Side-chain choices in a minibinder against corrinoid adenosyltransferase

How does a small helical protein cover a surface where greasy side chains lie among charged ones, many of them on loops? It has to bury the first kind without stranding the second. That is the problem posed by this site on a bacterial corrinoid adenosyltransferase.

Here is the target: MIIIFTGNGKGKTTAAVGTGIRALGAGKKVLMVQFMKVKERSSEYNVIKDLKGFDIYSFGREGFYLPEEELKKNPDLLKAGVKPFSDIDFKLAEEGISFVRQRASEYDLIILDEICVAVYYRLLDTRKITDLLKEFRDKHFILTGRYCPGEIIDMADLVTEMKEVKHYYRKGVKAVKGIDF

And here is our starting binder, 66 residues long: QNFSESDRESAKSIFKELQKMKSEDEILAYVRENVRDKNVLRLLKLFFRMMGNYDSEAVTFVESLL

Predicted starting complex, target first:
Amino acid sequence: MIIIFTGNGKGKTTAAVGTGIRALGAGKKVLMVQFMKVKERSSEYNVIKDLKGFDIYSFGREGFYLPEEELKKNPDLLKAGVKPFSDIDFKLAEEGISFVRQRASEYDLIILDEICVAVYYRLLDTRKITDLLKEFRDKHFILTGRYCPGEIIDMADLVTEMKEVKHYYRKGVKAVKGIDF
Amino acid sequence: QNFSESDRESAKSIFKELQKMKSEDEILAYVRENVRDKNVLRLLKLFFRMMGNYDSEAVTFVESLL
């Protein structure tokens, strides 16, 4: 089963985690591999880290970076000091895929968090993902992130788009601990 | 959408500070408390829209300040 949680609204990663918890309840093992993230100390991590059979690994570095091509299109961002991806960002993304390939046999459900954005910004070639999904047809996958490429969507059995309809930020409410972080 | 040299220097300082931050709540609190210039807010909106890799509604937040 290949599942995608995409769109601009809240809930993509949370839906993947919730599905992972359901899989644990059914006696399955879950691997979550996060791309373009540093190891999170989010409120749900404090629970998940203690869940037997739910393992999390992250492949990213601190800071915020954009593709060089996009910065060339938006020179005010470049002049403001926004930096392009470097070789380390590409290396980390490739290491994440290699890690999944090495460990996939140990798990029933594999969550690739933010993988859609990593491909959209060309940190990974789309074929790295489509080949991985074809190699492990006996596993369940959940892919998350904005801007999911059409070729990956075409392989999916379920695609859910999270749409923002209403948001309390527009009324000046701050980020809420236990809901937003 | 024409950013002055002063706007760019202000934005440079703000982006330097944002690079140190690890969570959405830190980032949004910093922006609310420290960014008043609407040209810099528009640049931050563009930046957050393009980031894409943050499962956050930072664009929505910045829009609420404009």

Every structure and every effect on binding is a computational judgment of a modelled interface, not a measurement. Each mutant is made from, and compared with, the best binder so far, the incumbent.

1. Should we change K to F at position 22, recognition of the target is predicted to deteriorate. This loop lysine only grazes the target's E62, yet with phenylalanine the binder cannot be placed reliably. Perhaps a greasy ring suits this polar spot poorly, but the contacts cannot tell us.

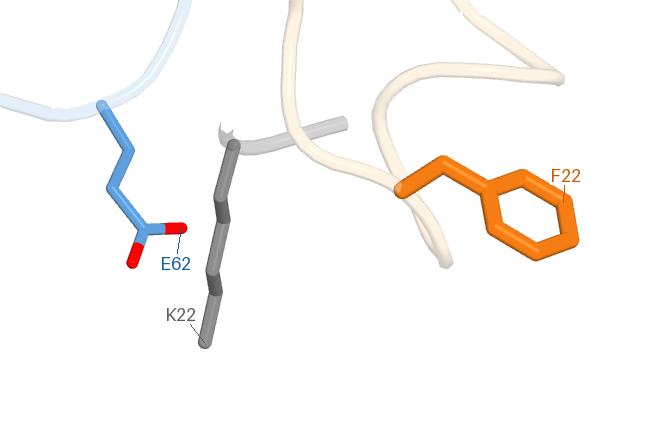
K to F at position 22, overlaid on the earlier pose near target E62, with the old side chain gray, the new one orange and target residues blue. These views use one predicted model apiece and draw its polar contacts as dashes; the description keeps to bonds found in a majority of the models.

2. Once we change N to H at position 53, the modelled interaction is strengthened. In this binder loop, asparagine rests on the target's M36, whereas histidine lies against its E114, a plausible partner for a polar ring. Binder F15 and L18 also gain contact with target F64, so the benefit may be partly indirect. We keep H53.

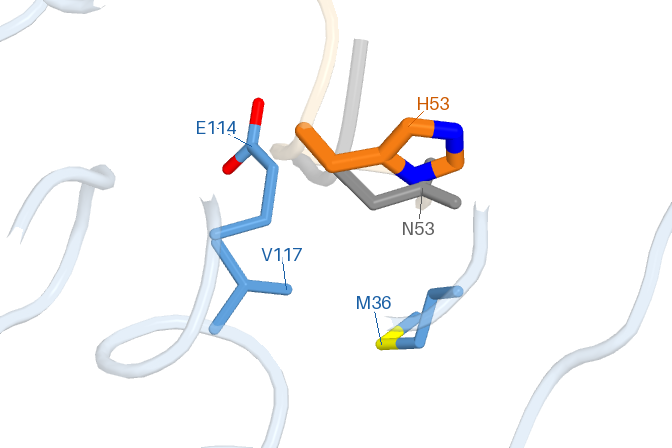
N to H at position 53, with target M36, E114 and V117.

3. The mutant with Y to L at position 54 is expected to lose affinity. The loop's backbone hydrogen bond to target R146 disappears, and leucine hardly reaches that residue or F64. Binder F15 and L18 also leave target F64, suggesting that the ring helps seat the binder.

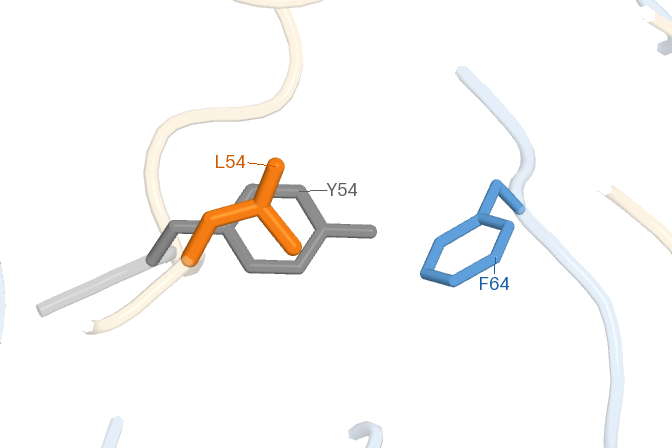
Y to L at position 54, with target F64.

4. Should we change F to L at position 15, predicted recognition improves. On the first helix, leucine retains the target's F64 and A80 but gives up V82, while binder R8 settles against target D76 and K79. A smaller hydrophobe may let this helix fit more snugly. L15 joins the incumbent.

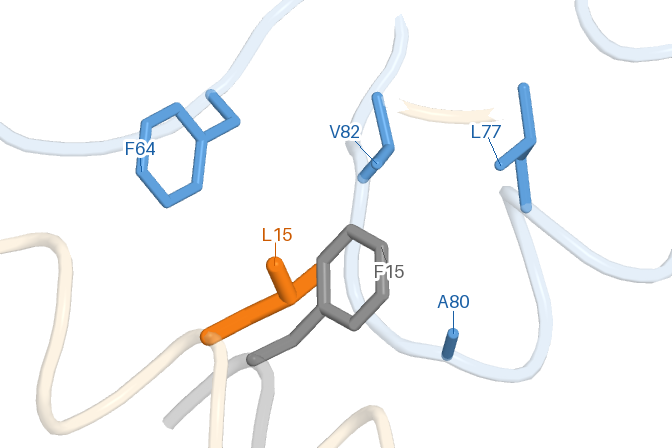
F to L at position 15, with target F64, A80 and V82.

5. Once we change Y to E at position 54, the computed interaction is undermined. The backbone hydrogen bond switches from target R146 to target K12, and the new carboxylate sits near the target's E114. Charge repulsion probably adds to the cost of losing the ring.

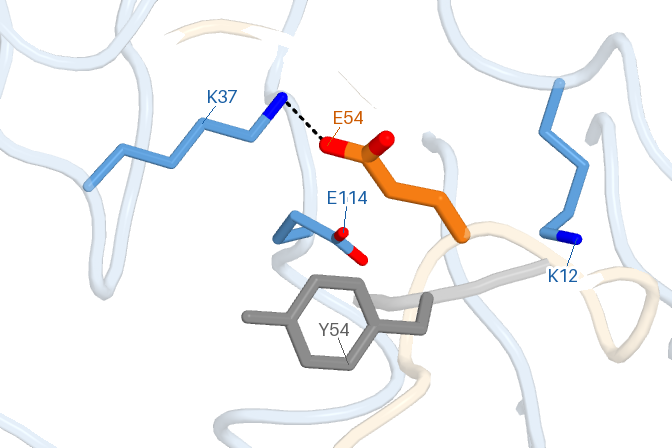
Y to E at position 54, with the old binder overlaid on the new pose near target K12 and E114.

6. The mutant with E to F at position 57 is predicted to keep the incumbent's affinity. On the fourth helix, glutamate hydrogen-bonds to the backbone of target K10 but lies near the like-charged E164. Phenylalanine gives up both and lies against the target's K10, H167, Y169 and D180. The trade appears even, and E57 stays.

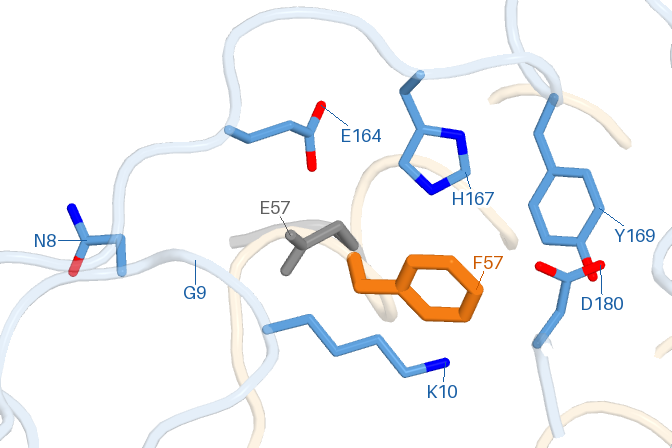
E to F at position 57, with target K10, E164, H167 and Y169.

7. Should we change F to V at position 3, recognition is expected to deteriorate sharply. Both side chains, near the binder's amino terminus, touch target D76. Distant contacts shift, including the loss of a salt bridge from binder D25 to target K10, but nothing local explains so large a penalty.

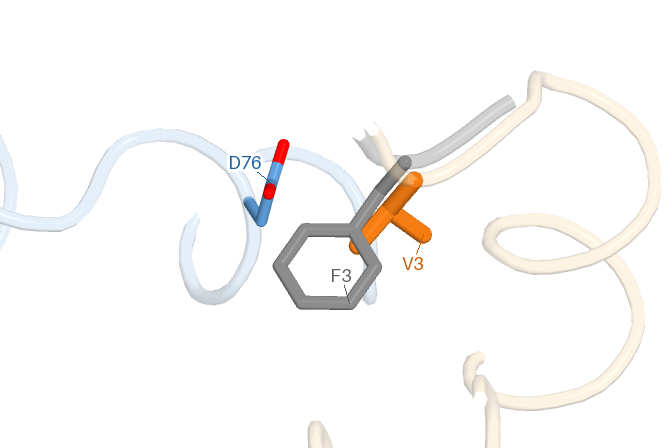
F to V at position 3, with target D76.

8. Once we change R to K at position 8, the modelled interaction is severely undermined. This first-helix arginine lies along the target's D76 and K79 and forms a salt bridge with D76. Lysine keeps the charge, yet yields no trustworthy arrangement of the complex. Arginine's reach and broad guanidinium group presumably matter.

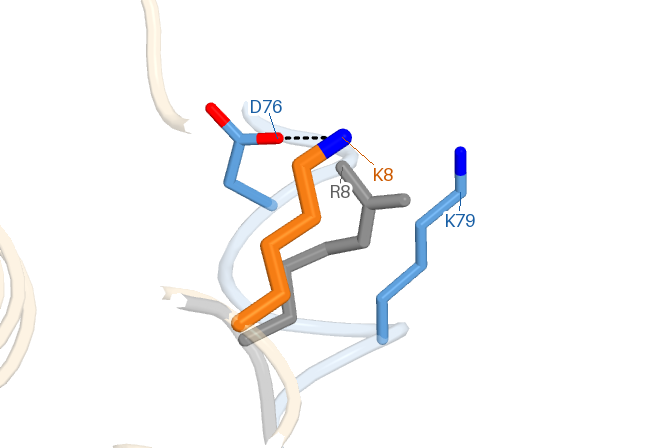
R to K at position 8, with target D76 and K79.

9. The mutant with L to F at position 18 is predicted to gain affinity. Either residue meets the target's F64 from the first helix. The partner is unchanged, so the likely advantage is a broader, ring-against-ring contact. We carry F18 forward.

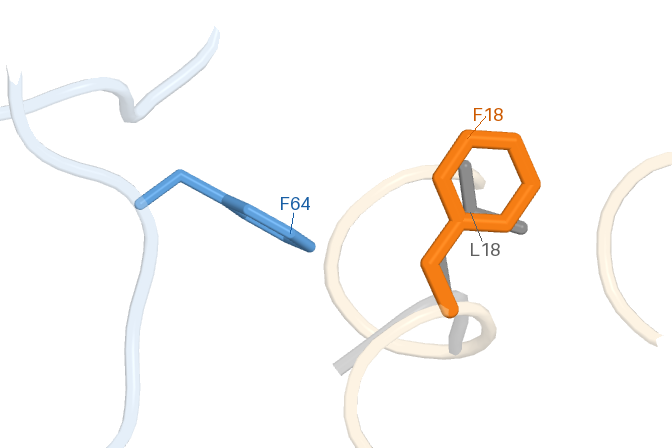
L to F at position 18, with target F64.

10. Should we change M to T at position 50 and Y to F at position 54, computed recognition improves. On the third helix, threonine keeps target L77 but loses E70 and a backbone hydrogen bond to Y121. Phenylalanine retains the backbone bond to target R146 and adds contact with F64. Binder K22 also gains a backbone bond with target S43. We keep both mutations, unable to credit either alone.

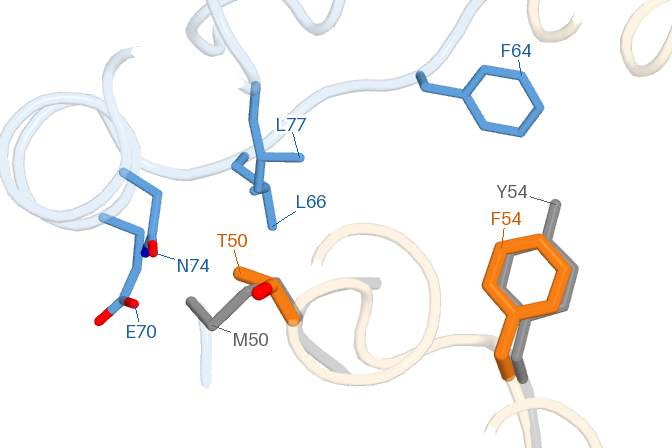
M to T at position 50 and Y to F at position 54, with target F64, E70 and L77.

11. Once we change Q to W at position 19, the predicted interaction is preserved. Tryptophan keeps this first-helix position's contacts with target R41, G63 and F64, and adds V38 and E62. Touching more of the target brings no evident reward, so Q19 stays.

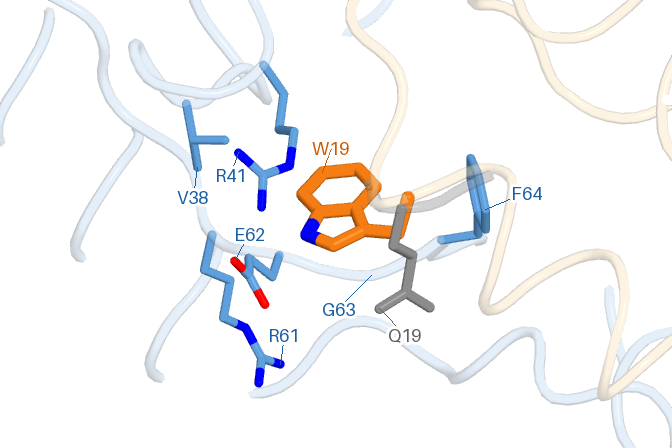
Q to W at position 19, with target V38, R41, E62 and F64.

12. The mutant with L to Y at position 28 is expected to match the incumbent's affinity. Both residues lean on target Y169 from the second helix, and the salt bridge to target K10 passes from binder D25 to E57. These exchanges seem to cancel, and we retain leucine.

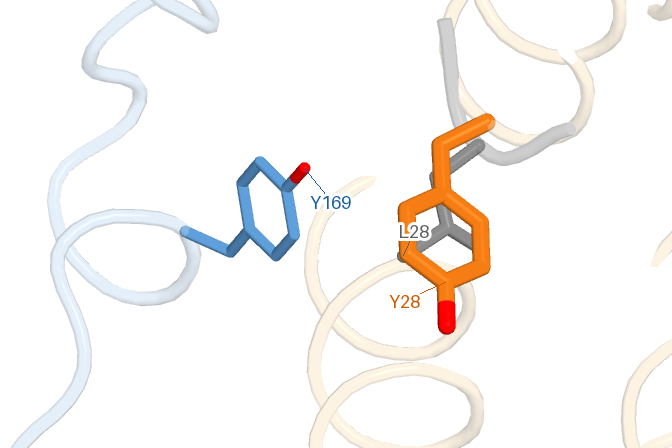
L to Y at position 28, with target Y169.

13. Should we change Q to N at position 19, modelled recognition continues essentially unaltered. The shorter amide keeps the target's R41 and F64, touches E62 and hydrogen-bonds to the backbone of G63. This position appears tolerant of size, and the incumbent stands.

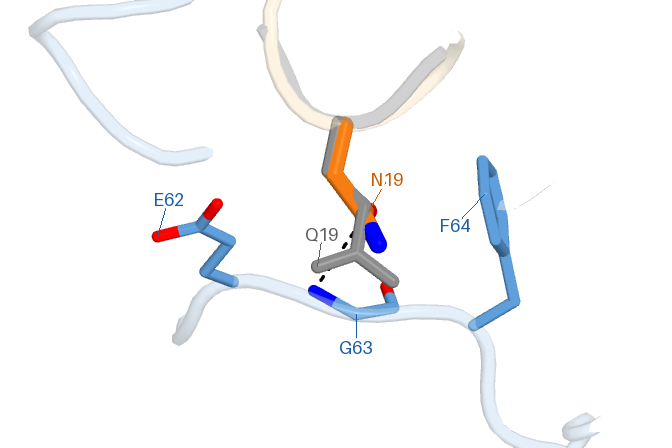
Q to N at position 19, with target E62, G63 and F64.

14. Once we change M to V at position 21 and S to P at position 64, the computed interaction is greatly weakened. Loop position 21 only skims target R41 either way, while proline makes firmer contact with target R170 than serine does. Proline may distort the fourth helix, but we cannot separate the two mutations.

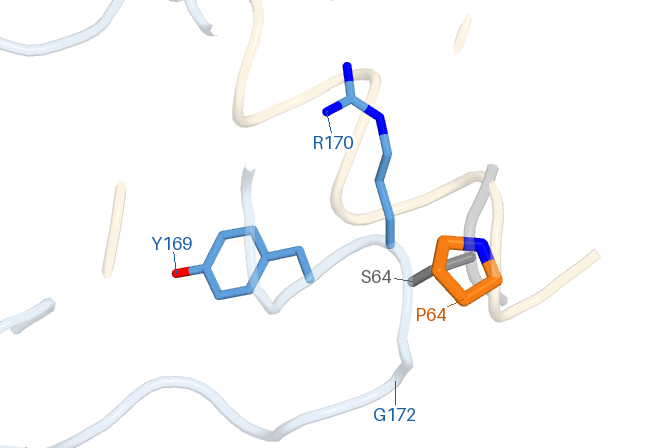
S to P at position 64, with target Y169 and R170.

15. The mutant with F to Y at position 47 and D to L at position 55 is predicted to lose much affinity. In the incumbent, F47 on the third helix nestles among target F64, L77 and V82, and loop residue D55 pairs with target K12. The mutant has no dependable placement. Burying a hydroxyl, removing a salt bridge, or both could be responsible.

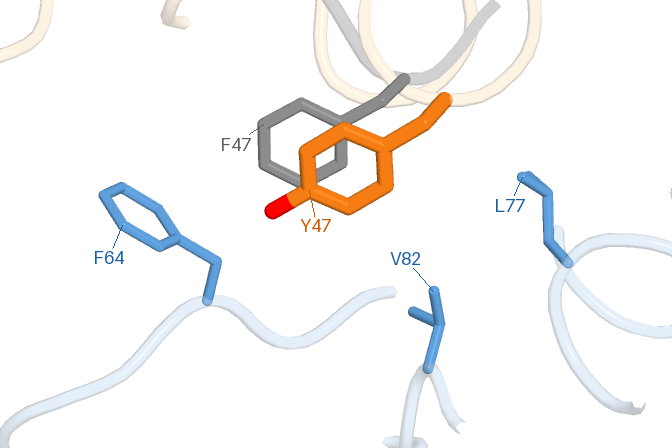
F to Y at position 47, with target F64, L77 and V82.

16. Should we change K to P at position 22, we expect recognition to deteriorate. By now this lysine touches the target's R41 and S43, with a backbone hydrogen bond to S43. Proline keeps only R41, perhaps because it constrains the loop and lacks an amide hydrogen.

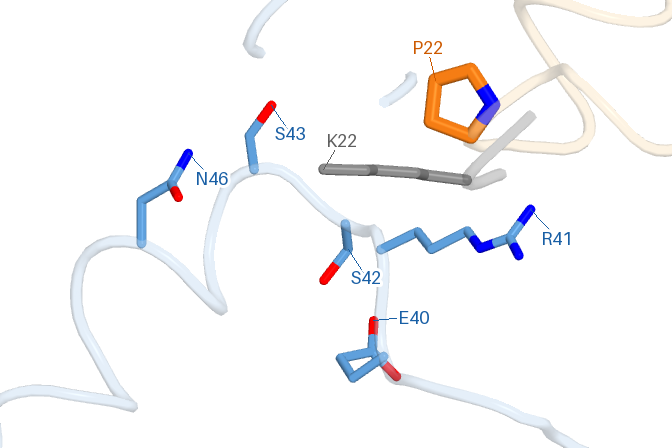
K to P at position 22, with target R41 and S43.

17. Once we combine K to P at position 22 with A to L at position 58, the predicted interaction is undermined. Proline again loses target S43 and merely brushes E40, R41 and S42. Position 58, on the fourth helix, makes no lasting target contact with either residue, and leucine offers no apparent rescue.

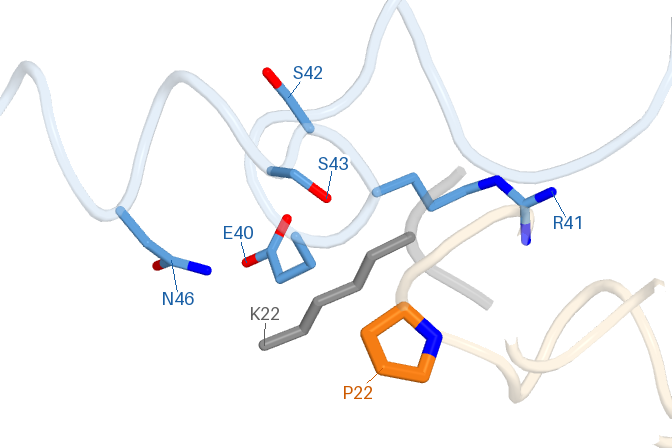
K to P at position 22, with target E40, R41 and S42.

18. The mutant with A to V at position 11 is expected to gain affinity. From the first helix, alanine scarcely reaches the target's A80, whereas valine rests against it, probably filling a small hydrophobic gap. We keep V11.

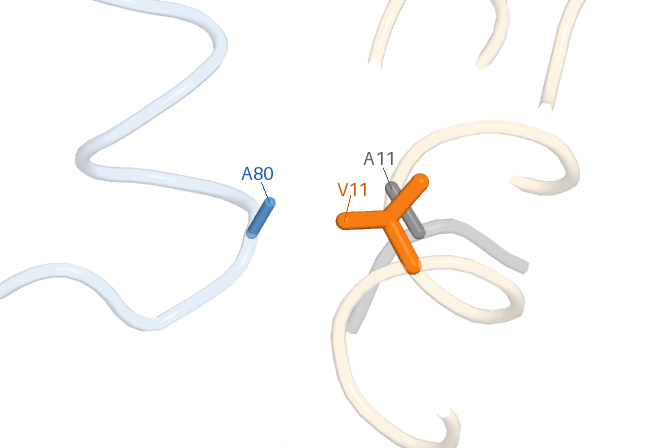
A to V at position 11, with target A80.

That mutant is the best of the series and is predicted to bind far better than the start. It carries V11, L15, F18, T50, H53 and F54: QNFSESDRESVKSILKEFQKMKSEDEILAYVRENVRDKNVLRLLKLFFRTMGHFDSEAVTFVESLL

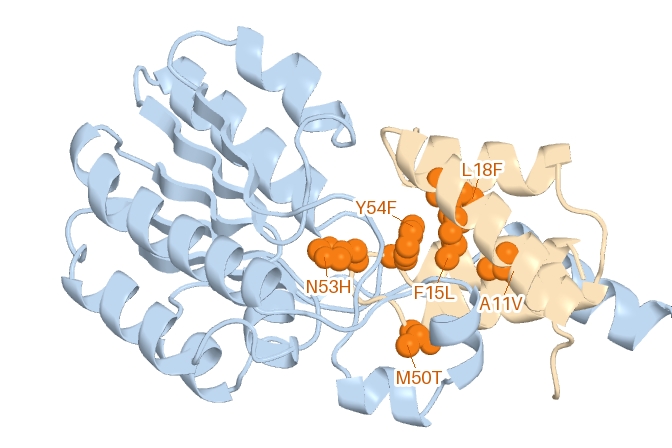
The final complex, with the target pale blue, the binder pale orange and side chains that differ from the start as orange spheres.

So what does this target want? The predictions favor a hydrophobic cluster around its F64, supplied by binder L15, F18, F47, M51 and F54, with V11 against target A80 and T50 against target L77. Fit seems to count for more than bulk: leucine is preferred at binder position 15, but a ring at 3, 18 and 54.

Around that cluster, the favored design pairs binder R8 with target D76, binder H53 with target E114 and binder D55 with target K12, while the backbone of binder K22 bonds to target S43. Binder positions 19, 28 and 57 tolerate the replacements tried. The predictions advise against valine at 3, lysine at 8, phenylalanine or proline at 22, and leucine or glutamate at 54. They also disfavor valine at 21 with proline at 64, and tyrosine at 47 with leucine at 55, though only as pairs.